An antibody Fv against a bacterial PARCEL domain-containing protein

The starting design was an antibody Fv modelled against a loop-rich face of a bacterial PARCEL domain-containing protein. All structures and outcomes here are computational predictions, untested by experiment. Residues are numbered sequentially along each chain.

Target: MFKGAKTFSQPLNNWNTSNVTNMEYMFYGAKNFNQPIGNWNTSNVTNMEHMFDDAVSFNQDLSKWNTSKVINKHNQNIGFVNPNWKPKHQPQFNK

Starting design: VH: QVQLVQSGAEVKKPGSSVKVSCKASGGFSDGARLSWVRQAPGQGLEWMGGIGILTGNTNYAQKFQGRVTITADESSAYMELSSLRSEDTAVYYCATADFRRGGTAFDYWGQGTLVTVSS VL: DIQMTQSPSTLSASVGDRVTITCRASQNILSIFAWYQQKPGKAPNLLIYKADILYTGVPSRFSGSGSGTEFTLTISSLQPDDLATYYCQQIRYGYTFGQGTKVEVK

Structure prediction before any mutation:
């Protein structure tokens, strides 16, 4: 969705994600993106593959995201992320 | 489809720097990430760092932070390793990952560049 | 950092044998994992990615399995062309290769 974008000017924290099923590549290459999207409703998301690939500034706490529908293990690789983004704050899979 | 061709072997003295090049025939895809992986004689593979082709974003293994610099354009990538020591003697490979072809794994590799560091 | 430990370090098997190589990660890496083959004097080649997906052009005798911390590469019927060193790789937390498994064909 936002592939290759280096900056975002619109606040996304109030975006209604309740009907979103596919977040694949959403923030691919989003160099400066670091908005607080921890409150997104991810309960219907089935694919997060490469969602944060090369999003080198992103480090928000997403540990509370509902990942229960990301069942296919191949859809769980959120990409090559910010090295300072602690694993405990990333989306959690395989509980 | 992608061929990665690296620069030739180098002999260097301790304390110097080396710059190895990697050219992609037909250029890199915008989804590609180019990495450098080295292999000392008789040893295993060691990732050094990489660069996203579209974004120019780099990251480095902690062991090489401060000594390695990786740059790239649409068709070529470069790795510079400074303050060379004898333990830096290795074959240096460039390798690409593209999530459309092999996820984040390295599906194309250059032929390797031997760098020998000796006094 | 994550450590990747392969076993065995060396194995010797006959043509036609079923060969199994294991790789253990020090932390949970989901299925963000790959296997490589390296023949003497050559660059590595990708065999398996996402733990169990066969890369294009790789013979079907190769297969991968596992998730979390334990992963297996299987060669169902060893061929002379399979003489190589095999490396596992985790990709979840940077890139870490296992130390390699050298496969010798009797």
């Amino acid at each position: 969705m936002f592939k290759g974008a280096k900056t975002f000017s619109q606040p996304l924290n109030n975006w209604n994600t309740s009907n979103v099923t596919n977040m694949e590549y959403m923030f691919y290459g989003a160099k400066n993106f670091n908005q607080p999207i921890g409150n997104w409703n991810t309960s219907n998301v089935t694919n997060m593959e490469h969602m944060f690939d090369d999003a080198v500034s992103f480090n928000q706490d997403l540990s509370k995201w509902n990942t229960s529908k990301v069942i296919n293990k191949h859809n769980q690789n959120i990409g090559f992320v910010n090295p300072n983004w602690k694993p405990k704050h990333q989306p959690q899979f395989n509980k | 489809q992608v061929q990665l061709v690296q620069s030739g072997a180098e002999v260097k003295k301790p304390g110097s720097s080396v710059k190895v090049s990697c050219k992609a025939s037909g250029g890199f895809s915008d989804g590609a990430r180019l990495s450098w992986v080295r292999q000392a004689p008789g040893q295993g593979l060691e990732w050094m760092g990489g660069i996203g082709i579209l974004t120019g974003n780099t990251n480095y293994a902690q062991k090489f932070q401060g000594r390695v610099t990786i740059t790239a354009d649409e068709s070529s990538a470069y790795m510079e390793l400074s303050s060379l020591r004898s333990e830096d003697t290795a074959v240096y490979y460039c390798a690409t990952a593209d999530f459309r072809r092999g996820g984040t794994a390295f599906d194309y590799w250059g032929q390797g560049t031997l760098v020998t560091v000796s006094s | 950092d994550i450590q990747m430990t392969q076993s065995p370090s060396t194995l010797s098997a006959s043509v036609g044998d079923r060969v199994t190589i294991t790789c253990r990660a020090s932390q949970n890496i989901l299925s963000i994992f790959a296997w490589y083959q390296q023949k003497p004097g050559k660059a590595p080649n990708l065999l398996i990615y996402k733990a169990d997906i066969l890369y294009t052009g790789v013979p079907s005798r190769f297969s991968g399995s596992g998730s979390g911390t334990e992963f297996t590469l299987t060669i169902s019927s060893l061929q002379p062309d399979d003489l190589a060193t095999y490396y596992c790789q985790q990709i979840r937390y940077g890139y870490t290769f296992g130390q390699g498994t050298k496969v010798e064909v009797k």

Heavy-chain Phe99 lay against target Tyr25, Tyr28 and His50, while heavy-chain Arg33, Thr55 and Asn57 converged on target Asp54. Light-chain Lys50 and Asp52 formed salt bridges with target Glu49 and Lys73, and light-chain Leu30, Ile32 and Tyr95 rested on target Phe93, Asn77 and Phe80, respectively. This design was the first template, and changes were carried forward only when a mutant improved on its template.

Heavy-chain D30E with light-chain L30R/I32L/Y95E sharply decreased predicted affinity. No reliable pose emerged. Charges replaced the light-chain side chains that had covered target Phe93 and Phe80, plausibly a poor match for those nonpolar rings.

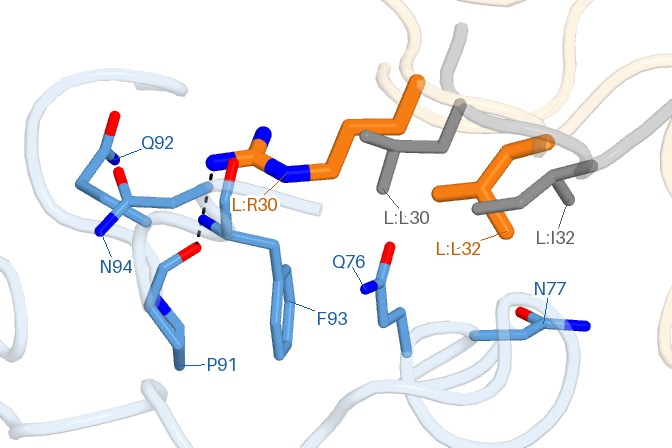
Light-chain L30R/I32L near target Asn77 and Phe93, with old side chains gray, new ones orange and target residues blue. Here and below, any dashes link polar atoms that lie close in one sampled model; only those that persist from model to model count as bonds in the text.

Heavy-chain L54F with light-chain L30F/I32P was computed to be unfavorable. The antibody could not be placed confidently. The leucines had met target Tyr28 and Phe93, where rings may fit less well, and proline may have distorted the loop facing target Asn77.

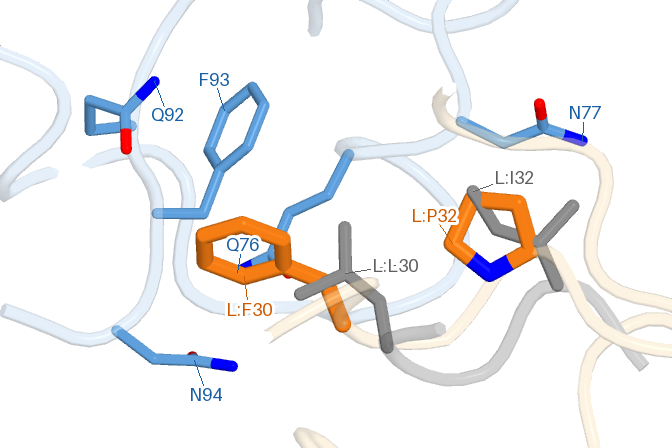
Light-chain L30F/I32P near target Asn77 and Phe93.

Heavy-chain R33H/T55A/N59I with light-chain I32H was predicted to destabilize the complex greatly. Its pose was uncertain, but it lacked the arginine and threonine that had bonded to target Asp54, a likely cost for an acid within an interface.

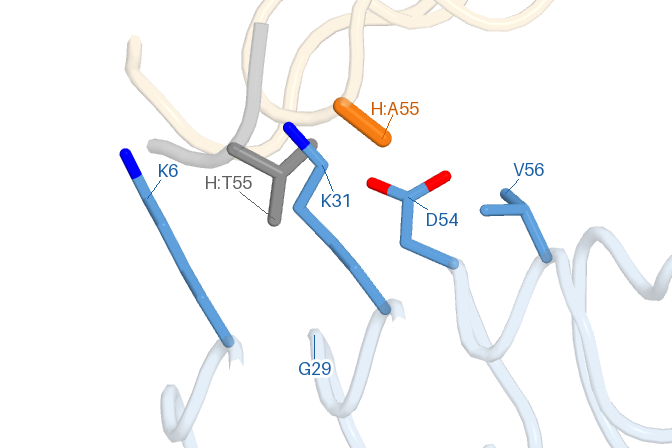
Heavy-chain T55A near target Gly29 and Asp54.

With heavy-chain D30P/L54Q and light-chain L30F/Y95W, predicted affinity decreased. The original residues had touched target Tyr28, Phe93 and Phe80. Without a dependable new pose, the loss could not be traced to any one of them.

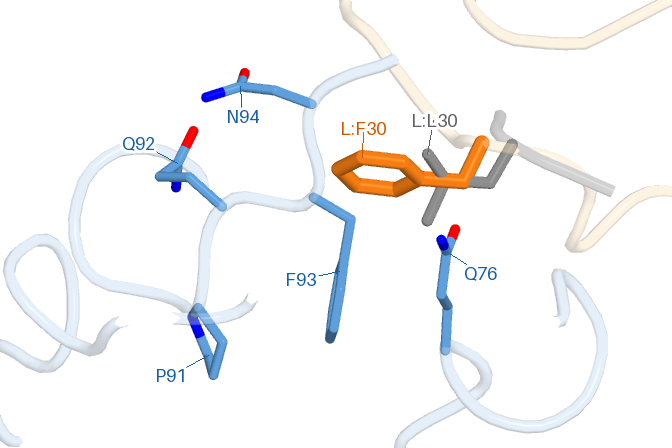
Light-chain L30F near target Gln76 and Phe93.

Heavy-chain T58P/F106E with light-chain I91Y increased predicted affinity and became the template. Neither heavy-chain position contacted the target steadily before or after, and light-chain Tyr91 only grazed target Asn77. The contacts did not explain the gain.

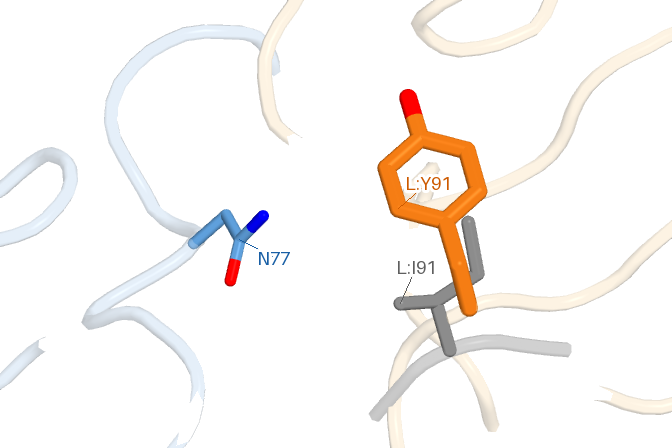
Light-chain I91Y near target Asn77.

Heavy-chain G103H/T104Y with light-chain I32M/G94P was predicted to destabilize the complex. Yet heavy-chain Tyr104 reached target His50 and hydrogen-bonded to Asp53, while light-chain Met32 and Pro94 added contacts with target Gly79 and Pro83. Replacing the glycines may have strained the loops enough to outweigh these additions.

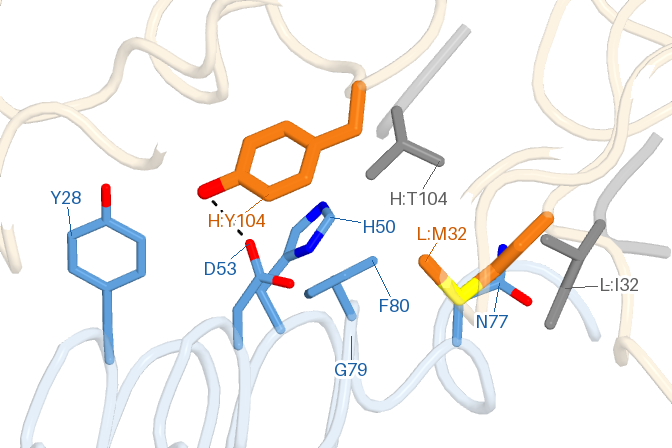
Light-chain I32M and heavy-chain T104Y near target His50, Asp53 and Asn77.

Heavy-chain G52D/L54E/F99G was computed to be strongly unfavorable. No trustworthy pose was found. The changes put an acid where glycine had bordered target Asp54, inviting repulsion, and removed nonpolar cover from target Tyr28 and His50. Any of these could have contributed.

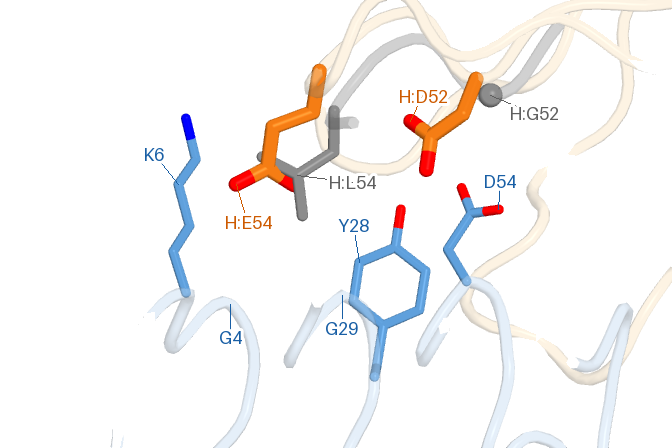
Heavy-chain G52D/L54E, laid onto the template's pose, near target Tyr28 and Asp54.

For heavy-chain G52N/R100W with light-chain S31Y/K50N, predicted affinity fell steeply. The new contacts were unresolved. Light-chain Lys50 had paired with target Glu49 and lain along His74, and a short, neutral asparagine probably could not replace it, although the added bulk elsewhere may also have mattered.

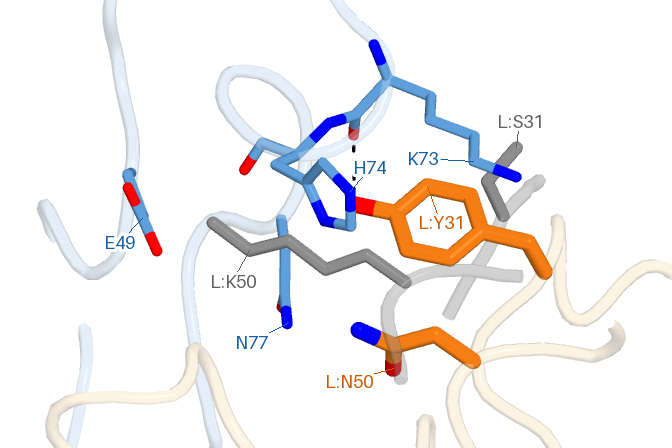
Light-chain S31Y/K50N near target Glu49, Lys73 and His74.

Heavy-chain D30E/R100K with light-chain G94D decreased predicted affinity. Heavy-chain Glu30 gained a backbone hydrogen bond with target Tyr28, and light-chain Asp94, like the glycine, only skimmed target Phe80. Heavy-chain Arg100 had brushed target Tyr25, whereas the lysine approached target Lys3. Repulsion was possible, though the starting design's arginine had made a similar approach.

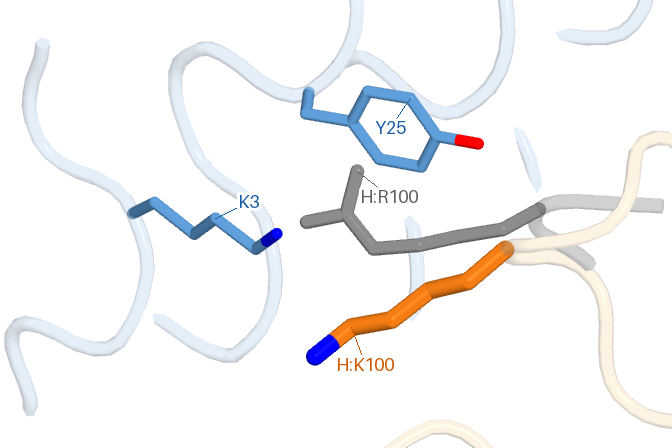
Heavy-chain R100K near target Lys3 and Tyr25.

Heavy-chain N57I/F99Y with light-chain S31A/I53L was predicted to stabilize the complex, and this mutant became the template. Heavy-chain Ile57 kept the contact with target Val56 and added Lys31, while light-chain Ala31 settled more closely against target Lys73. Nonpolar groups may suit the hydrocarbon stems of these lysines. Heavy-chain Tyr99 stayed on target His50 but lost a backbone hydrogen bond with Tyr25, and light-chain Leu53 retained the contact with target His74.

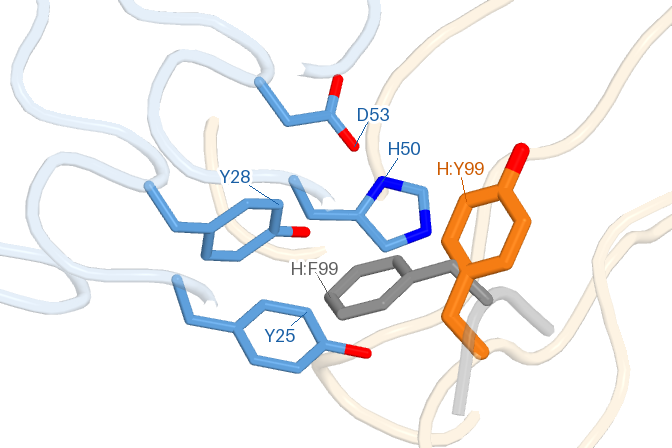
Heavy-chain F99Y near target Tyr25, Tyr28 and His50.

Heavy-chain P58T/Y99M with light-chain Y91Q/G94L was computed to be favorable and was carried forward as the template. Where tyrosine had rested only on target His50, heavy-chain Met99 also reached target Tyr25 and Tyr28, suggesting that a flexible chain fitted well among the rings. Light-chain Gln91 and Leu94 made only glancing contact with target Phe80, and the restored heavy-chain Thr58 had no steady partner. The unchanged heavy-chain Thr55 gained contact with target Tyr28 and a backbone hydrogen bond with Lys31, so methionine could not take sole credit.

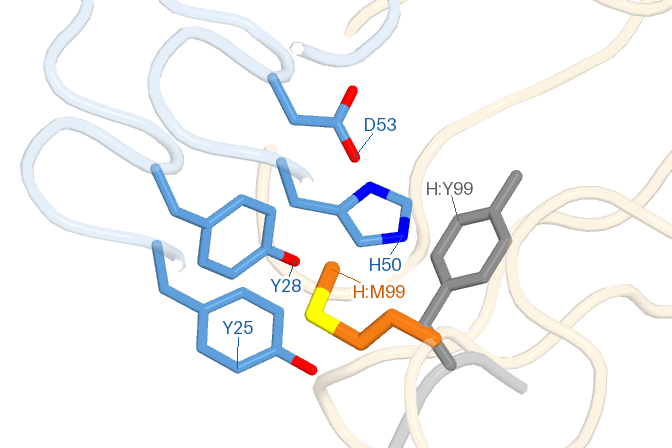
Heavy-chain Y99M near target Tyr25, Tyr28 and His50.

Heavy-chain I53M/A97S with light-chain A31S greatly decreased predicted affinity. Neither heavy-chain position engaged the target, and serine met target Lys73 as alanine had. The effect may have been indirect, since heavy-chain Thr104 lost its hydrogen bond to target Asn77 and its contact with Phe80.

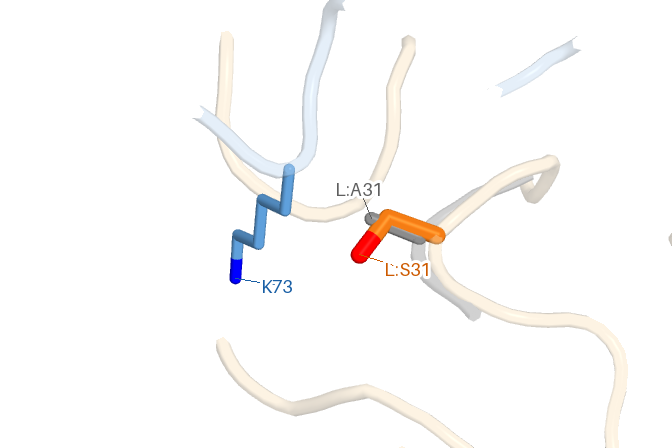
Light-chain A31S near target Lys73.

Heavy-chain I53M with light-chain A31S/R92K was computed to be highly unfavorable. Light-chain position 92 remained without a steady partner, but heavy-chain Thr104 lost the same contacts and Met99 left target Tyr28. The repetition implicated heavy-chain I53M, light-chain A31S or both, without separating them.

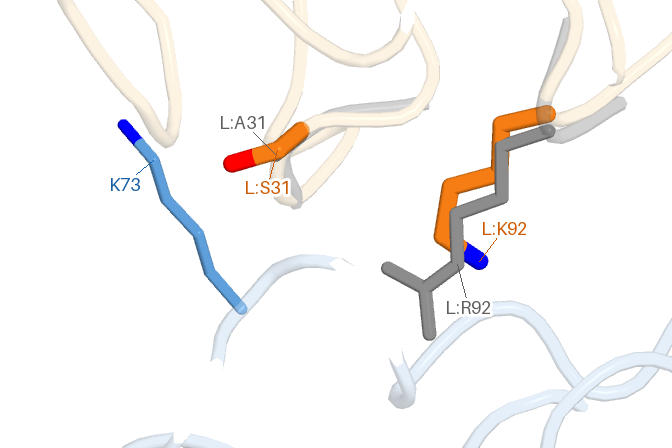
Light-chain A31S/R92K, shown with target Lys73.

Heavy-chain D30G/T55S/M99L was predicted to destabilize the complex. Heavy-chain Ser55 kept the hydrogen bond to target Asp54 but gave up Tyr28 and Lys31, and heavy-chain Leu99 no longer reached target His50. Heavy-chain positions 30 and 54 also parted from target Tyr28, so thinner packing around that ring was a plausible cause.

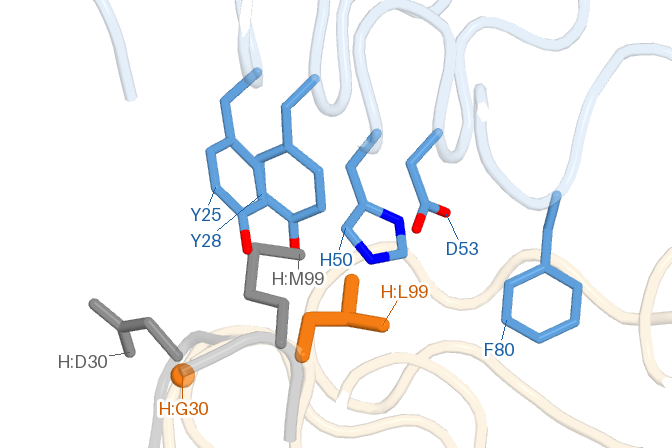
Heavy-chain D30G/M99L near target Tyr25, Tyr28 and His50.

With heavy-chain M99V and light-chain I32S/Y95L, predicted affinity decreased sharply. The shorter valine exchanged packing against target Tyr25 for a backbone hydrogen bond, and serine likewise traded packing for a hydrogen bond at target Asn77. Leucine still met target Phe80, but heavy-chain Thr104 lost its bond to target Asn77. The new polar contacts apparently did not repay the losses.

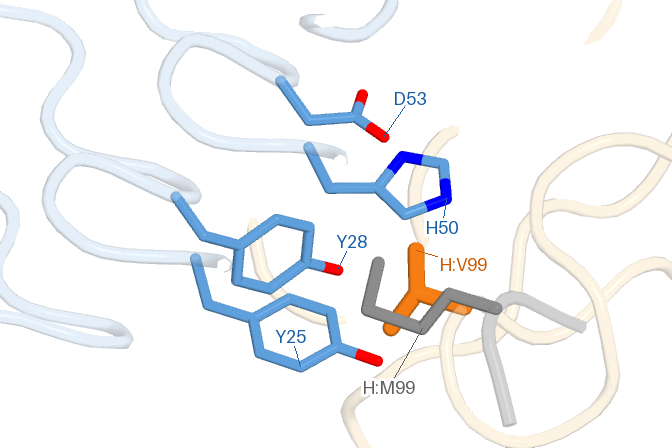
Heavy-chain M99V near target Tyr25, Tyr28 and His50.

Heavy-chain T55L/I57V with light-chain L30T was predicted to destabilize the complex severely. Light-chain Thr30 stayed on target Phe93, but heavy-chain Leu55 had no hydroxyl to offer target Asp54. The pose shifted, bringing heavy-chain Val57 against target Pro83, breaking the salt bridge from heavy-chain Arg33 to target Asp54 and drawing heavy-chain Asp30 and Leu54 off target Tyr28. Heavy-chain Thr55 may therefore have helped hold the loops in register.

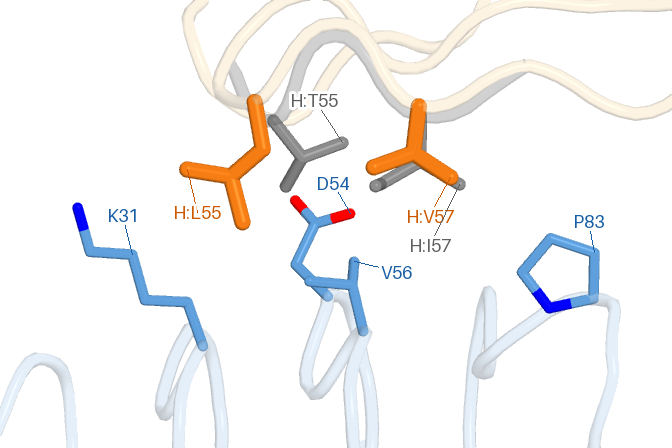
Heavy-chain T55L/I57V near target Asp54, Val56 and Pro83, with the template laid onto the new pose.

The best design carried heavy-chain N57I/F99M/F106E and light-chain S31A/I53L/I91Q/G94L, and its predicted affinity was far above that of the start.

Final design: VH: QVQLVQSGAEVKKPGSSVKVSCKASGGFSDGARLSWVRQAPGQGLEWMGGIGILTGITNYAQKFQGRVTITADESSAYMELSSLRSEDTAVYYCATADMRRGGTAEDYWGQGTLVTVSS VL: DIQMTQSPSTLSASVGDRVTITCRASQNILAIFAWYQQKPGKAPNLLIYKADLLYTGVPSRFSGSGSGTEFTLTISSLQPDDLATYYCQQQRYLYTFGQGTKVEVK

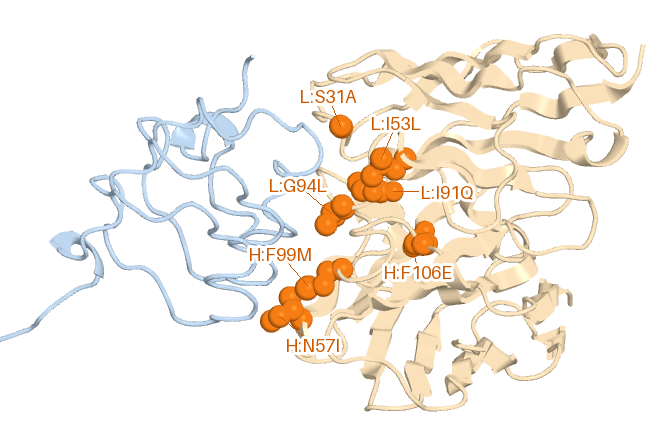
The final complex, with the target pale blue, the antibody pale orange and side chains that differ from the start as orange spheres.

On the heavy chain, the predictions favored Arg33 against target Asp53 and Asp54, Thr55 bonding to target Asp54, and nonpolar Ile57 over target Lys31 and Val56. They favored heavy-chain Leu54 on target Tyr28, a long, flexible Met99 among target Tyr25, Tyr28 and His50, and heavy-chain Thr104 held against target Asn77 and Phe80. On the light chain, they favored Lys50 and Asp52 opposite target Glu49 and Lys73, nonpolar side chains at positions 30 to 32, and Tyr95 on target Phe80. Because changes always came in groups, these preferences remain inferences. Predicted affinity was lower in mutants that replaced nonpolar partners of the target's rings with charges, removed partners of its acids, or thinned the packing around its tyrosines, and added contacts alone did not guarantee a gain.